Designing a minibinder against RibD

The target was the riboflavin biosynthesis protein RibD from Actinomycetes, possibly one domain of it: MSKRPYVLASAAMSLDGFLDDTSQERLLLSSPEDFARVDQVRAGVDAILVGANTIRTDNPRLLSRSGPSPVKVTLTTSGKLDPAAKFFTTGDVAKLVYAASPAVPELSASLGDAATVVDAGDPVDVHRVLADLAERGIGRLMVEGGSAIHTLFLTEDVVDELHLVVAPFFVGQREAPRFVGAGRFPQGRLMLVETRQLGDVVLLRYLAGRAARDHRRLREAVELAERCPPSTTFRVGAVITDAADNVLATGFSGETDPHDHAEEVALAKLGRDPRLAEATIYSSLEPCSERASRPITCTQHILDAGIPRVVFAWREPDVFVHAQGAELLRAAGREVVEIPELAPLVRQANRHLPGVD

The starting binder had 78 residues: GREEEAERLKRRFAALFEEHMAVVRAIKAVAANRSLSRRERRRILRELERIKDILRPILRALYREILPLDPEVQVPFD

Predicted starting complex, target first:
């Protein structure tokens, strides 16, 4: 079981990289516009995680005002957690405590029904934590720090997306908590996908790891659609990669026959290739689940090829068909990732079709 | 002949496709209509979606009859 949640790390910091100062009062880093944005992000995730030290020092509620509140999660090595903290006492949501093995018995006793205590190994193993969260149905996890938690998640290379807000002042205090501490971070540059001014703060949104690779490969598929010949059907591009993110094949609508779909062209170039069992297929449009010119849909071709992972930008609009490709793939146990921020480019490439805008 | 039958089927397809697109346009207009109550909007959309679902297989069947007669013909739902 290698499945884990999509991990979104979220932090606000001063210009000189601090999450807080050394005062007793909680440092106000963000703007009203950013607080509203963060609340929306919380409403869109299945779980929110903070370190046990954040619970002890900030006593946070971790609730959303703009939608359903997420499951609350924390990690602890020492097992020092107060059952009266707002983490446990507020919100009608599940509370999960992942603890180092030696701390589990006493924590289970002291917390009782206030939280579910889970053995996370000794020392705490973040990969084990993420695997357990996935088993519990958590698909999207927001990580709100503090410093030790951000350091752990980034050095273990389990962050898919980073929201970093920079506030326009300096803290300059040696003892104040930094965004991250010392560690061996993954090499390479993160992919910057958004910068946004929110009052007097700046949001920097980065993708990392597989999320960055998915975005890059899907953009290549989207760009391939520009090569499609003139037609009265969708212009689609597809890219198939192996487990190591090497391109195995590409295809685009009408590449060799006017009725070709991008996915089937790419697959036909490979035939029965054992690498497909660990492959990812990127398609600019949701793979078709209904088709008139040929008996086998692209969704069925992907299933027959044994491809475990499918990434696309634009759900097929419900103009011509009732699109079920994503649902059929998920029902068959395949991982389906949608990157809708690339959908406008796909819509533009298909502006010739009536009713799709 | 084959050419005459293909053209007859294409004309029928074009007429039904225009009916389908009229339903699509109606769905968009009703979804955006703030003068309708939520209940009325939902009811009308359900009926329009049902009509769209009836028209789609008919259009597919016509296309499948046309395709052997004129293999170059393309449709948006292929």
């Amino acid at each position: 079981m290698s499945k884990r949640p999509y991990v979104l790390a979220s932090a606000a910091m001063s210009l000189d990289g601090f999450l807080d100062d050394t005062s007793q009062e909680r440092l106000l880093l963000s703007s009203p516009e950013d607080f509203a944005r963060v609340d929306q992000v919380r409403a869109g995730v299945d779980a929110i995680l903070v370190g046990a030290n954040t619970i002890r020092t900030d006593n946070p509620r971790l609730l959303s005002r703009s939608g359903p509140s997420p499951v609350k999660v924390t990690l602890t090595t020492s097992g020092k957690l107060d059952p009266a903290a707002k983490f446990f006492t507020t919100g009608d949501v599940a509370k999960l405590v992942y603890a180092a093995s030696p701390a589990v018995p006493e924590l289970s006793a002291s917390l009782g029904d206030a939280a579910t205590v889970v053995d996370a190994g000794d020392p705490v193993d973040v990969h084990r934590v993420l695997a357990d969260l996935a088993e519990r149905g958590i698909g999207r996890l927001m990580v709100e720090g503090g410093s030790a938690i951000h350091t752990l998640f980034l050095t273990e290379d389990v962050v898919d997306e980073l929201h970093l807000v920079v506030a326009p002042f300096f803290v300059g205090q040696r003892e104040a908590p930094r965004f991250v501490g010392a560690g061996r971070f993954p090499q390479g540059r993160l992919m910057l996908v958004e910068t946004r001014q929110l009052g007097d703060v700046v949001l920097l949104r980065y993708l990392a790891g597989r999320a960055a690779r998915d975005h890059r490969r899907l953009r290549e598929a989207v760009e391939l659609a520009e090569r499609c010949p003139p037609s009265t059907t969708f212009r689609v591009g597809a890219v198939i990669t192996d487990a190591a993110d090497n391109v195995l094949a590409t295809g685009f609508s009408g590449e060799t026959d006017p009725h070709d779909h991008a996915e089937e062209v790419a697959l036909a170039k490979l035939g029965r290739d054992p690498r497909l069992a660990e492959a990812t297929i990127y398609s600019s449009l949701e793979p078709c689940s209904e088709r008139a010119s040929r008996p086998i849909t692209c969704t069925q071709h992907i299933l027959d090829a044994g491809i475990p992972r499918v990434v696309f930008a634009w759900r097929e609009p419900d103009v011509f068909v009732h699109a079920q490709g994503a649902e059929l793939l998920r029902a068959a146990g395949r991982e389906v990732v949608e990157i809708p921020e690339l959908a406008p480019l796909v819509r533009q490439a298909n502006r010739h079709l009536p009713g799709v805008d | 002949g084959r050419e005459e039958e293909a053209e007859r089927l294409k004309r029928r397809f074009a007429a039904l496709f225009e009916e389908h697109m009229a339903v699509v346009r109606a769905i968009k207009a009703v979804a955006a209509n703030r003068s309708l109550s939520r209940r009325e909007r939902r009811r009308i959309l359900r009926e329009l979606e049902r009509i769209k679902d009836i028209l789609r297989p008919i259009l597919r069947a016509l296309y499948r009859e046309i395709l052997p007669l004129d293999p170059e013909v393309q449709v948006p739902f292929d």

The site consisted of target loops around Thr232, His259, Ala292, Phe320 and Pro354, which the binder met with two helices and a C-terminal tail. Below, residues numbered above 200 are the target's and the rest are the binder's. Nothing was measured; all structures and effects on binding were computed. Each step edited the incumbent, the best design so far.

Step 1 was Val73→Pro in the tail, where valine grazed His259. In the prediction, the edit appeared to compromise binding severely and was dropped. No reliable pose emerged, perhaps because proline restricted the tail's backbone.

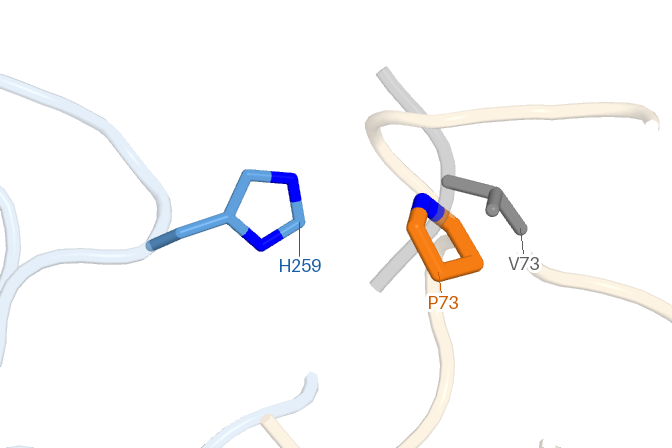
Val73→Pro beside His259, with the old side chain gray, the new one orange and the target blue. Here and below, any dashes link polar atoms that lie close in one sampled model; the text counts only contacts that most of the models share.

Step 2, Asp78→Gln, changed the terminal residue, which hydrogen-bonded to His261, Ala292 and Ser293. The model rated the interface about as strong, so the incumbent stayed. Glutamine lay against Thr233 and made a backbone bond to Ala292, and the new contacts may have offset those lost.

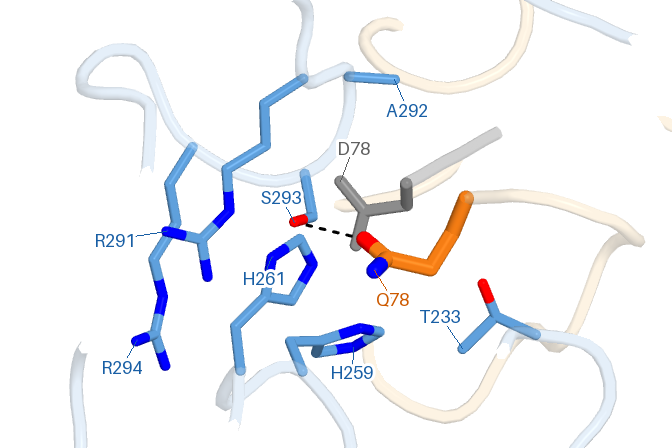
Asp78→Gln with Thr233, His261, Ala292 and Ser293.

Step 3 was His20→Tyr in helix 1, where histidine hydrogen-bonded to the Val319 backbone. This binder was predicted to match the incumbent and was not kept. Tyrosine made the same bond, suggesting that either ring could supply the donor.

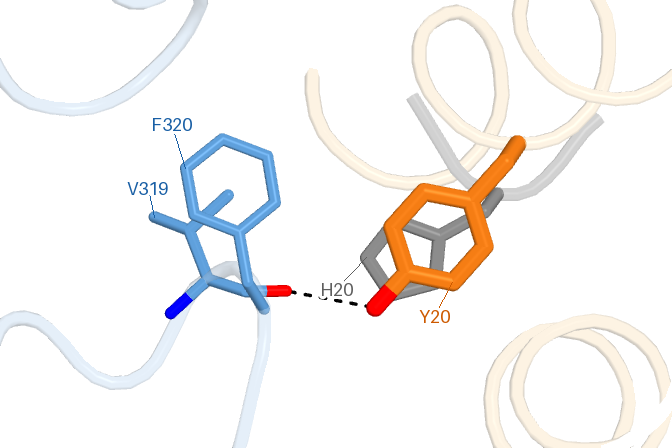
His20→Tyr with Val319 and Phe320.

Step 4, Tyr63→Ser, replaced a helix 2 ring that hydrogen-bonded to His259 and rested on Ala292 and Ser293. By computation, the edit appeared neutral, and tyrosine stayed. Serine only brushed Ala292, so the ring seemed dispensable, although new contacts such as Leu59 on Phe320 may have compensated.

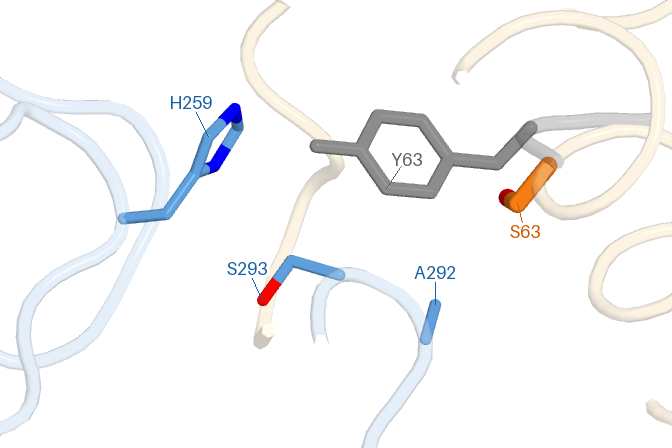
Tyr63→Ser with His259, Ala292 and Ser293.

Step 5 was Pro71→Gln, at a tail residue whose backbone bonded to His259. The model indicated a much weaker interface, and proline was retained. The variant could not be placed with confidence. Glutamine offers the same backbone carbonyl, so proline's rigidity was probably what mattered.

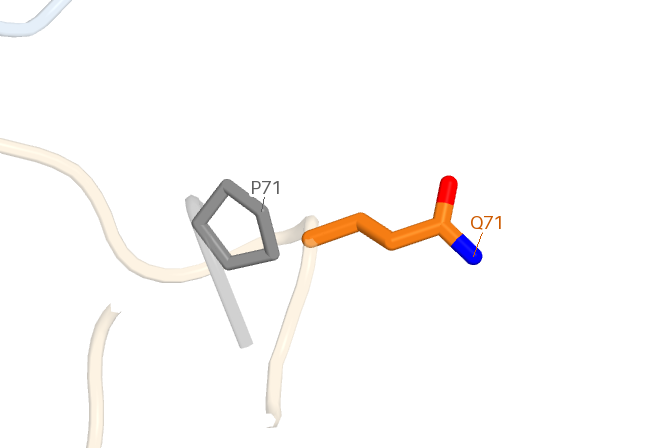
Pro71→Gln, with the variant laid onto the earlier design's pose.

Step 6 was Arg64→Tyr in helix 2, where arginine hydrogen-bonded to the backbones of Arg291 and Ala292. This binder was predicted to underperform the incumbent and was discarded. Its pose was uncertain; a stiff ring presumably could not reach backbone carbonyls as arginine did.

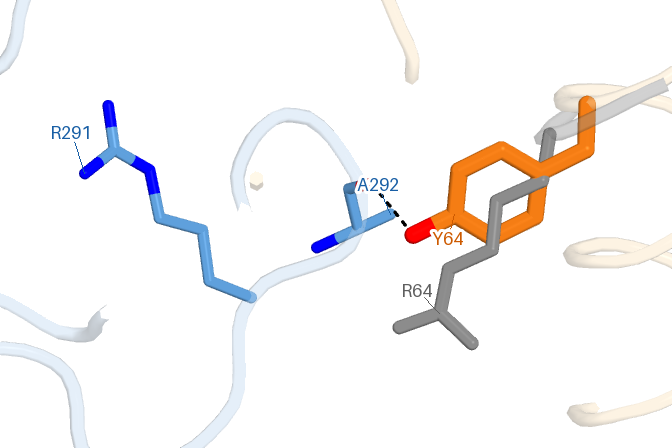
Arg64→Tyr with Arg291 and Ala292.

Step 7 combined Phe17→Met, Lys52→Ser and Arg64→Trp. Phe17 in helix 1 lay on Phe320 and Pro354, Lys52 in helix 2 formed a salt bridge with Asp318, and Arg64 held the backbone bonds just described. In the calculation, the set appeared to compromise binding and was rejected. No dependable pose resulted, and any of the three edits could have been responsible.

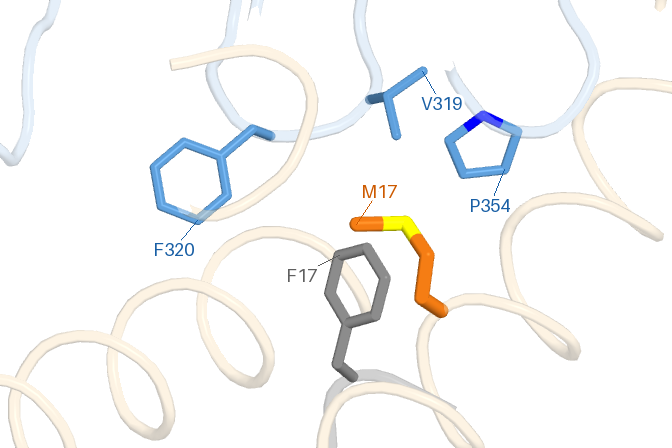
Phe17→Met with Val319, Phe320 and Pro354.

Step 8 was Val75→Thr in the tail, where valine lightly touched Thr232 and Thr233. According to the model, it strengthened the interface, and the variant became the incumbent. Thr75 hydrogen-bonded to Thr233 through its backbone, and Gln74 settled against Pro258. Threonine keeps valine's branched shape but is more polar, which plausibly suited this hydroxyl-rich loop.

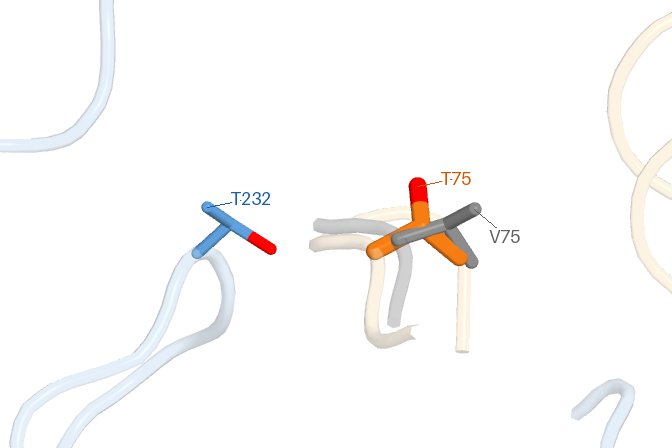
Val75→Thr with Thr232.

Step 9 was Arg60→Met in helix 2. Arginine had begun in a salt bridge with Glu290 but merely leaned on it in the incumbent. The edited binder was predicted to outbind the incumbent and replaced it. Methionine spread across Glu290, Arg291 and Ala292, while Phe77 gained a backbone bond to Ala292 and Asp78 a salt bridge to Arg291. A flexible, uncharged chain probably sat more comfortably beside the positive Arg291.

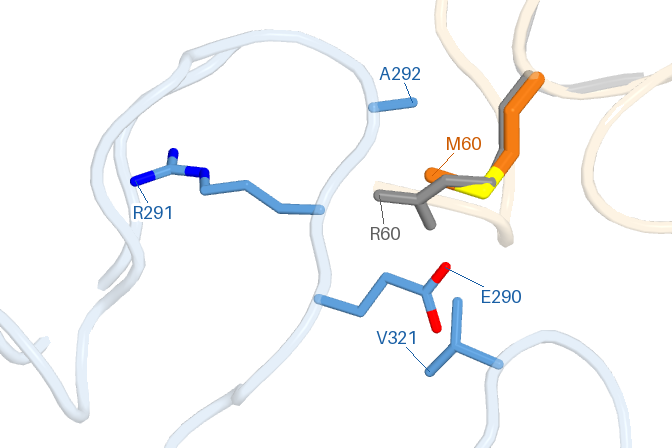
Arg60→Met with Glu290, Arg291 and Ala292.

Step 10 joined Arg64→Tyr, Gln74→Asn and Asp78→Phe. Arg64 and Asp78 both bonded to the Arg291 loop, and Gln74 in the tail bonded to Thr232 and Pro258. Computed binding appeared badly compromised, and the incumbent stood. There was no trustworthy pose. Lost polar contacts were a likely cause, though only Arg64→Tyr had been tried alone.

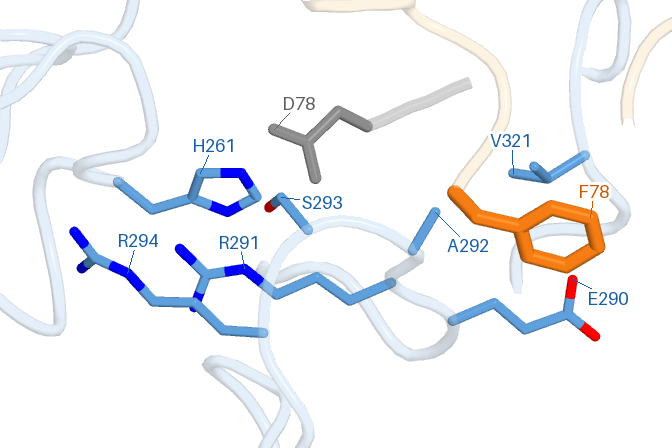
Asp78→Phe with His261, Arg291, Ala292 and Ser293.

Step 11 made Arg56→Lys, Pro71→Asn and Phe77→Met. Arg56 in helix 2 rested on Val321, Pro71 bonded to His259, and the Phe77 ring met Phe320. The model found the interface greatly weakened, so none was kept. The binder had no settled placement. Losing Pro71 might have sufficed, as in step 5, but the effects could not be separated.

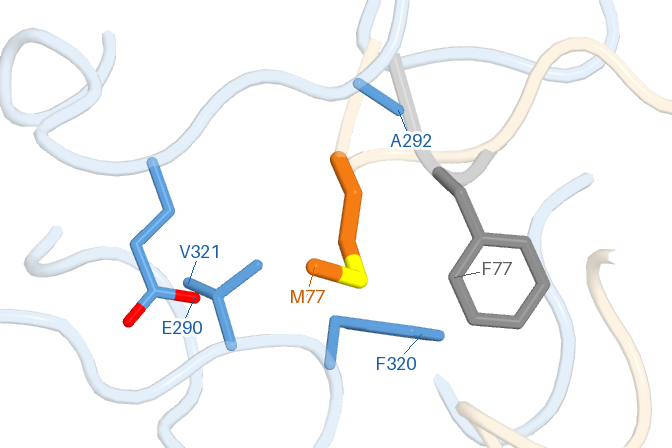
Phe77→Met with Ala292, Phe320 and Val321.

Step 12 made Met21→Tyr, Leu67→Val and Gln74→Lys. Met21 in helix 1 touched Pro354, Leu67 in helix 2 touched His259 and Ser293, and Gln74 engaged Ser231, Thr232 and Pro258. This binder was expected to fall far short of the incumbent and was set aside. Without a credible pose, contacts could not explain why.

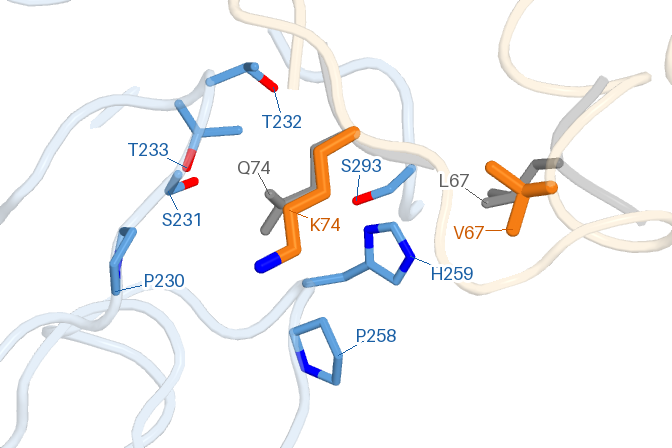
Gln74→Lys and Leu67→Val with Thr232, Pro258, His259 and Ser293.

Step 13 made His20→Leu, Glu40→Arg and Gln74→Thr. His20 bonded to the Val319 backbone, Glu40 in helix 2 had no lasting target contact, and Gln74 linked Thr232 and Pro258. In the prediction, the trio appeared to boost binding, and all three entered the incumbent. Thr74 bonded to Thr232 through both backbone and side chain while touching Pro258. Leu20 only skimmed Val319 and Arg40 stayed uninvolved, but Arg56 regained its salt bridge to Asp318 and bonded to the Val319 and Val321 backbones. Either the tail's new grip or the better-engaged Arg56 may have helped; no edit was isolated.

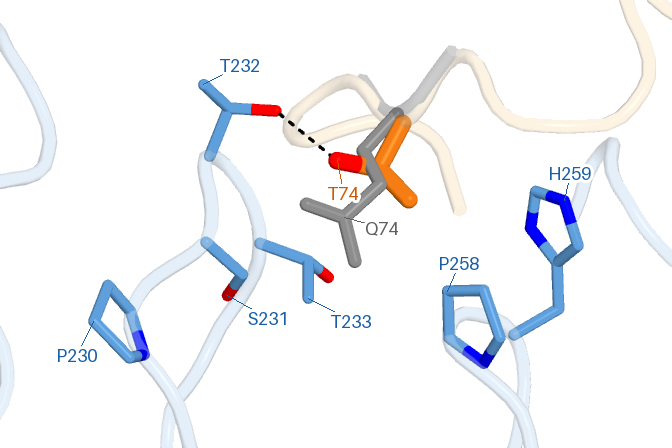
Gln74→Thr with Ser231, Thr232 and Pro258.

Step 14 was Phe77→Tyr, at the tail residue that lay on Phe320 and shared a backbone bond with Ala292. The modelled interface kept about the same strength, and phenylalanine stayed. Tyrosine added a bond to the Phe320 backbone and touched Val321, but Met60 slipped off Arg291 and Ala292, possibly cancelling the gain.

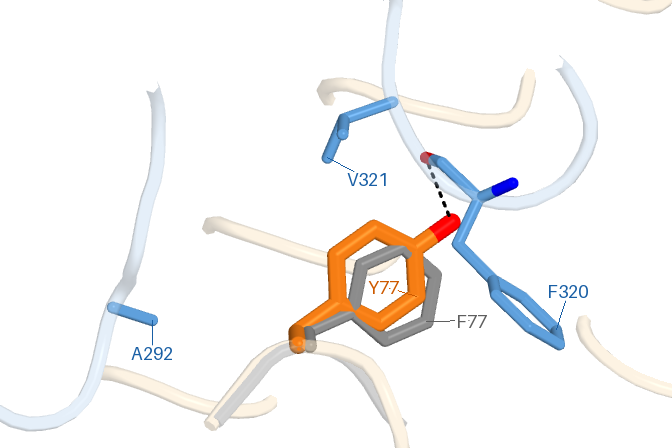
Phe77→Tyr with Ala292, Phe320 and Val321.

Step 15 made Phe17→Trp, Met21→Ile and Thr75→Gln. Phe17 touched Phe320 and Pro354, Met21 touched Pro354, and the Thr75 backbone now bonded to Thr232. This binder was predicted to underperform the incumbent by a wide margin and was dropped. Trp17 and Ile21 kept the same partners, Gln75 bonded to Thr233, and packing was lost between Met60 and Arg291 and between Pro76 and Leu353. These modest shifts did not explain so large a fall.

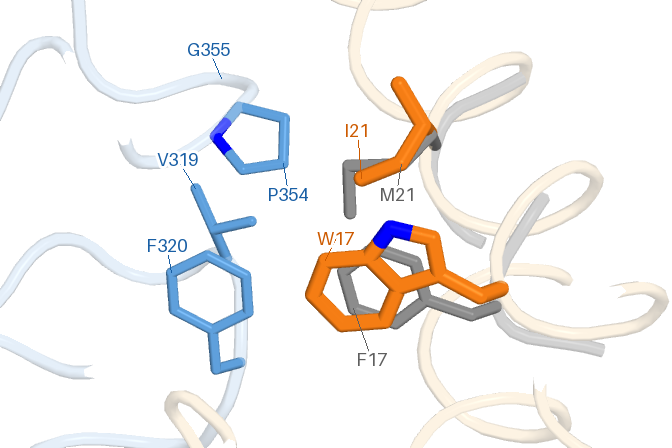
Phe17→Trp and Met21→Ile with Val319, Phe320 and Pro354.

Step 16 made Arg2→Lys, Arg56→Gln and Glu65→Arg. Of these helical residues only Arg56 steadily touched the target, along Asp318 to Val321. The model pointed to a weaker interface, and the incumbent was retained. Gln56 kept the packing and the Val319 bond but lost the Asp318 salt bridge and the Val321 bond. That was the likeliest cause, though the other two edits could not be excluded.

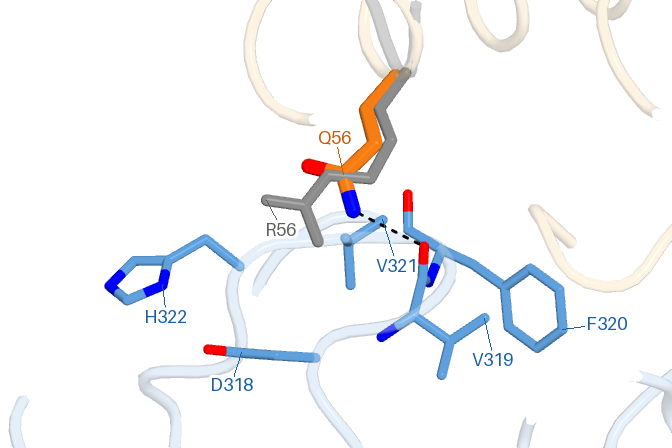
Arg56→Gln with Asp318, Val319, Phe320 and Val321.

The best design carried His20→Leu, Glu40→Arg, Arg60→Met, Gln74→Thr and Val75→Thr, and was predicted to bind far better than the start: GREEEAERLKRRFAALFEELMAVVRAIKAVAANRSLSRRRRRRILRELERIKDILRPILMALYREILPLDPEVTTPFD

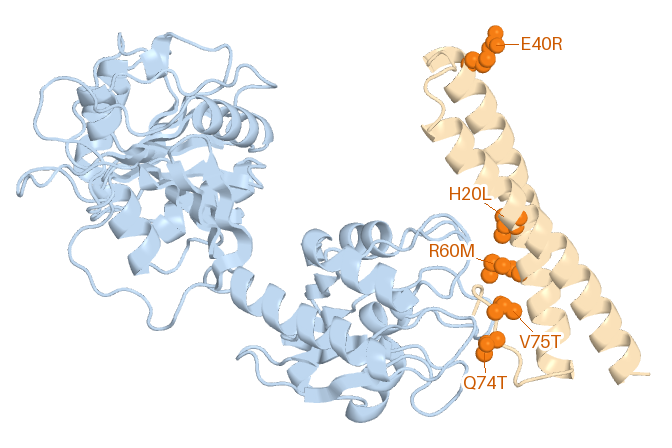
The final complex, with the target pale blue, the binder pale orange and the changed side chains as orange spheres.

Overall, the predictions favored nonpolar side chains at binder positions 17, 21, 24, 76 and 77 against the target patch of Val319, Phe320 and Pro354, with positive Lys52 and Arg56 facing Asp318. Beside Arg291 they preferred uncharged methionine at 60 and hydrogen-bonding arginine at 64. In the tail they favored Pro71 and small polar residues near Thr232: threonine at 75 and, less certainly, at 74. Positions 20, 63, 77 and 78 each tolerated a substitution without gain. The changes to avoid were proline at 73, loss of proline at 71, an aromatic ring at 64 and, on the evidence of combined edits only, replacing Phe17, Met21 or Arg56.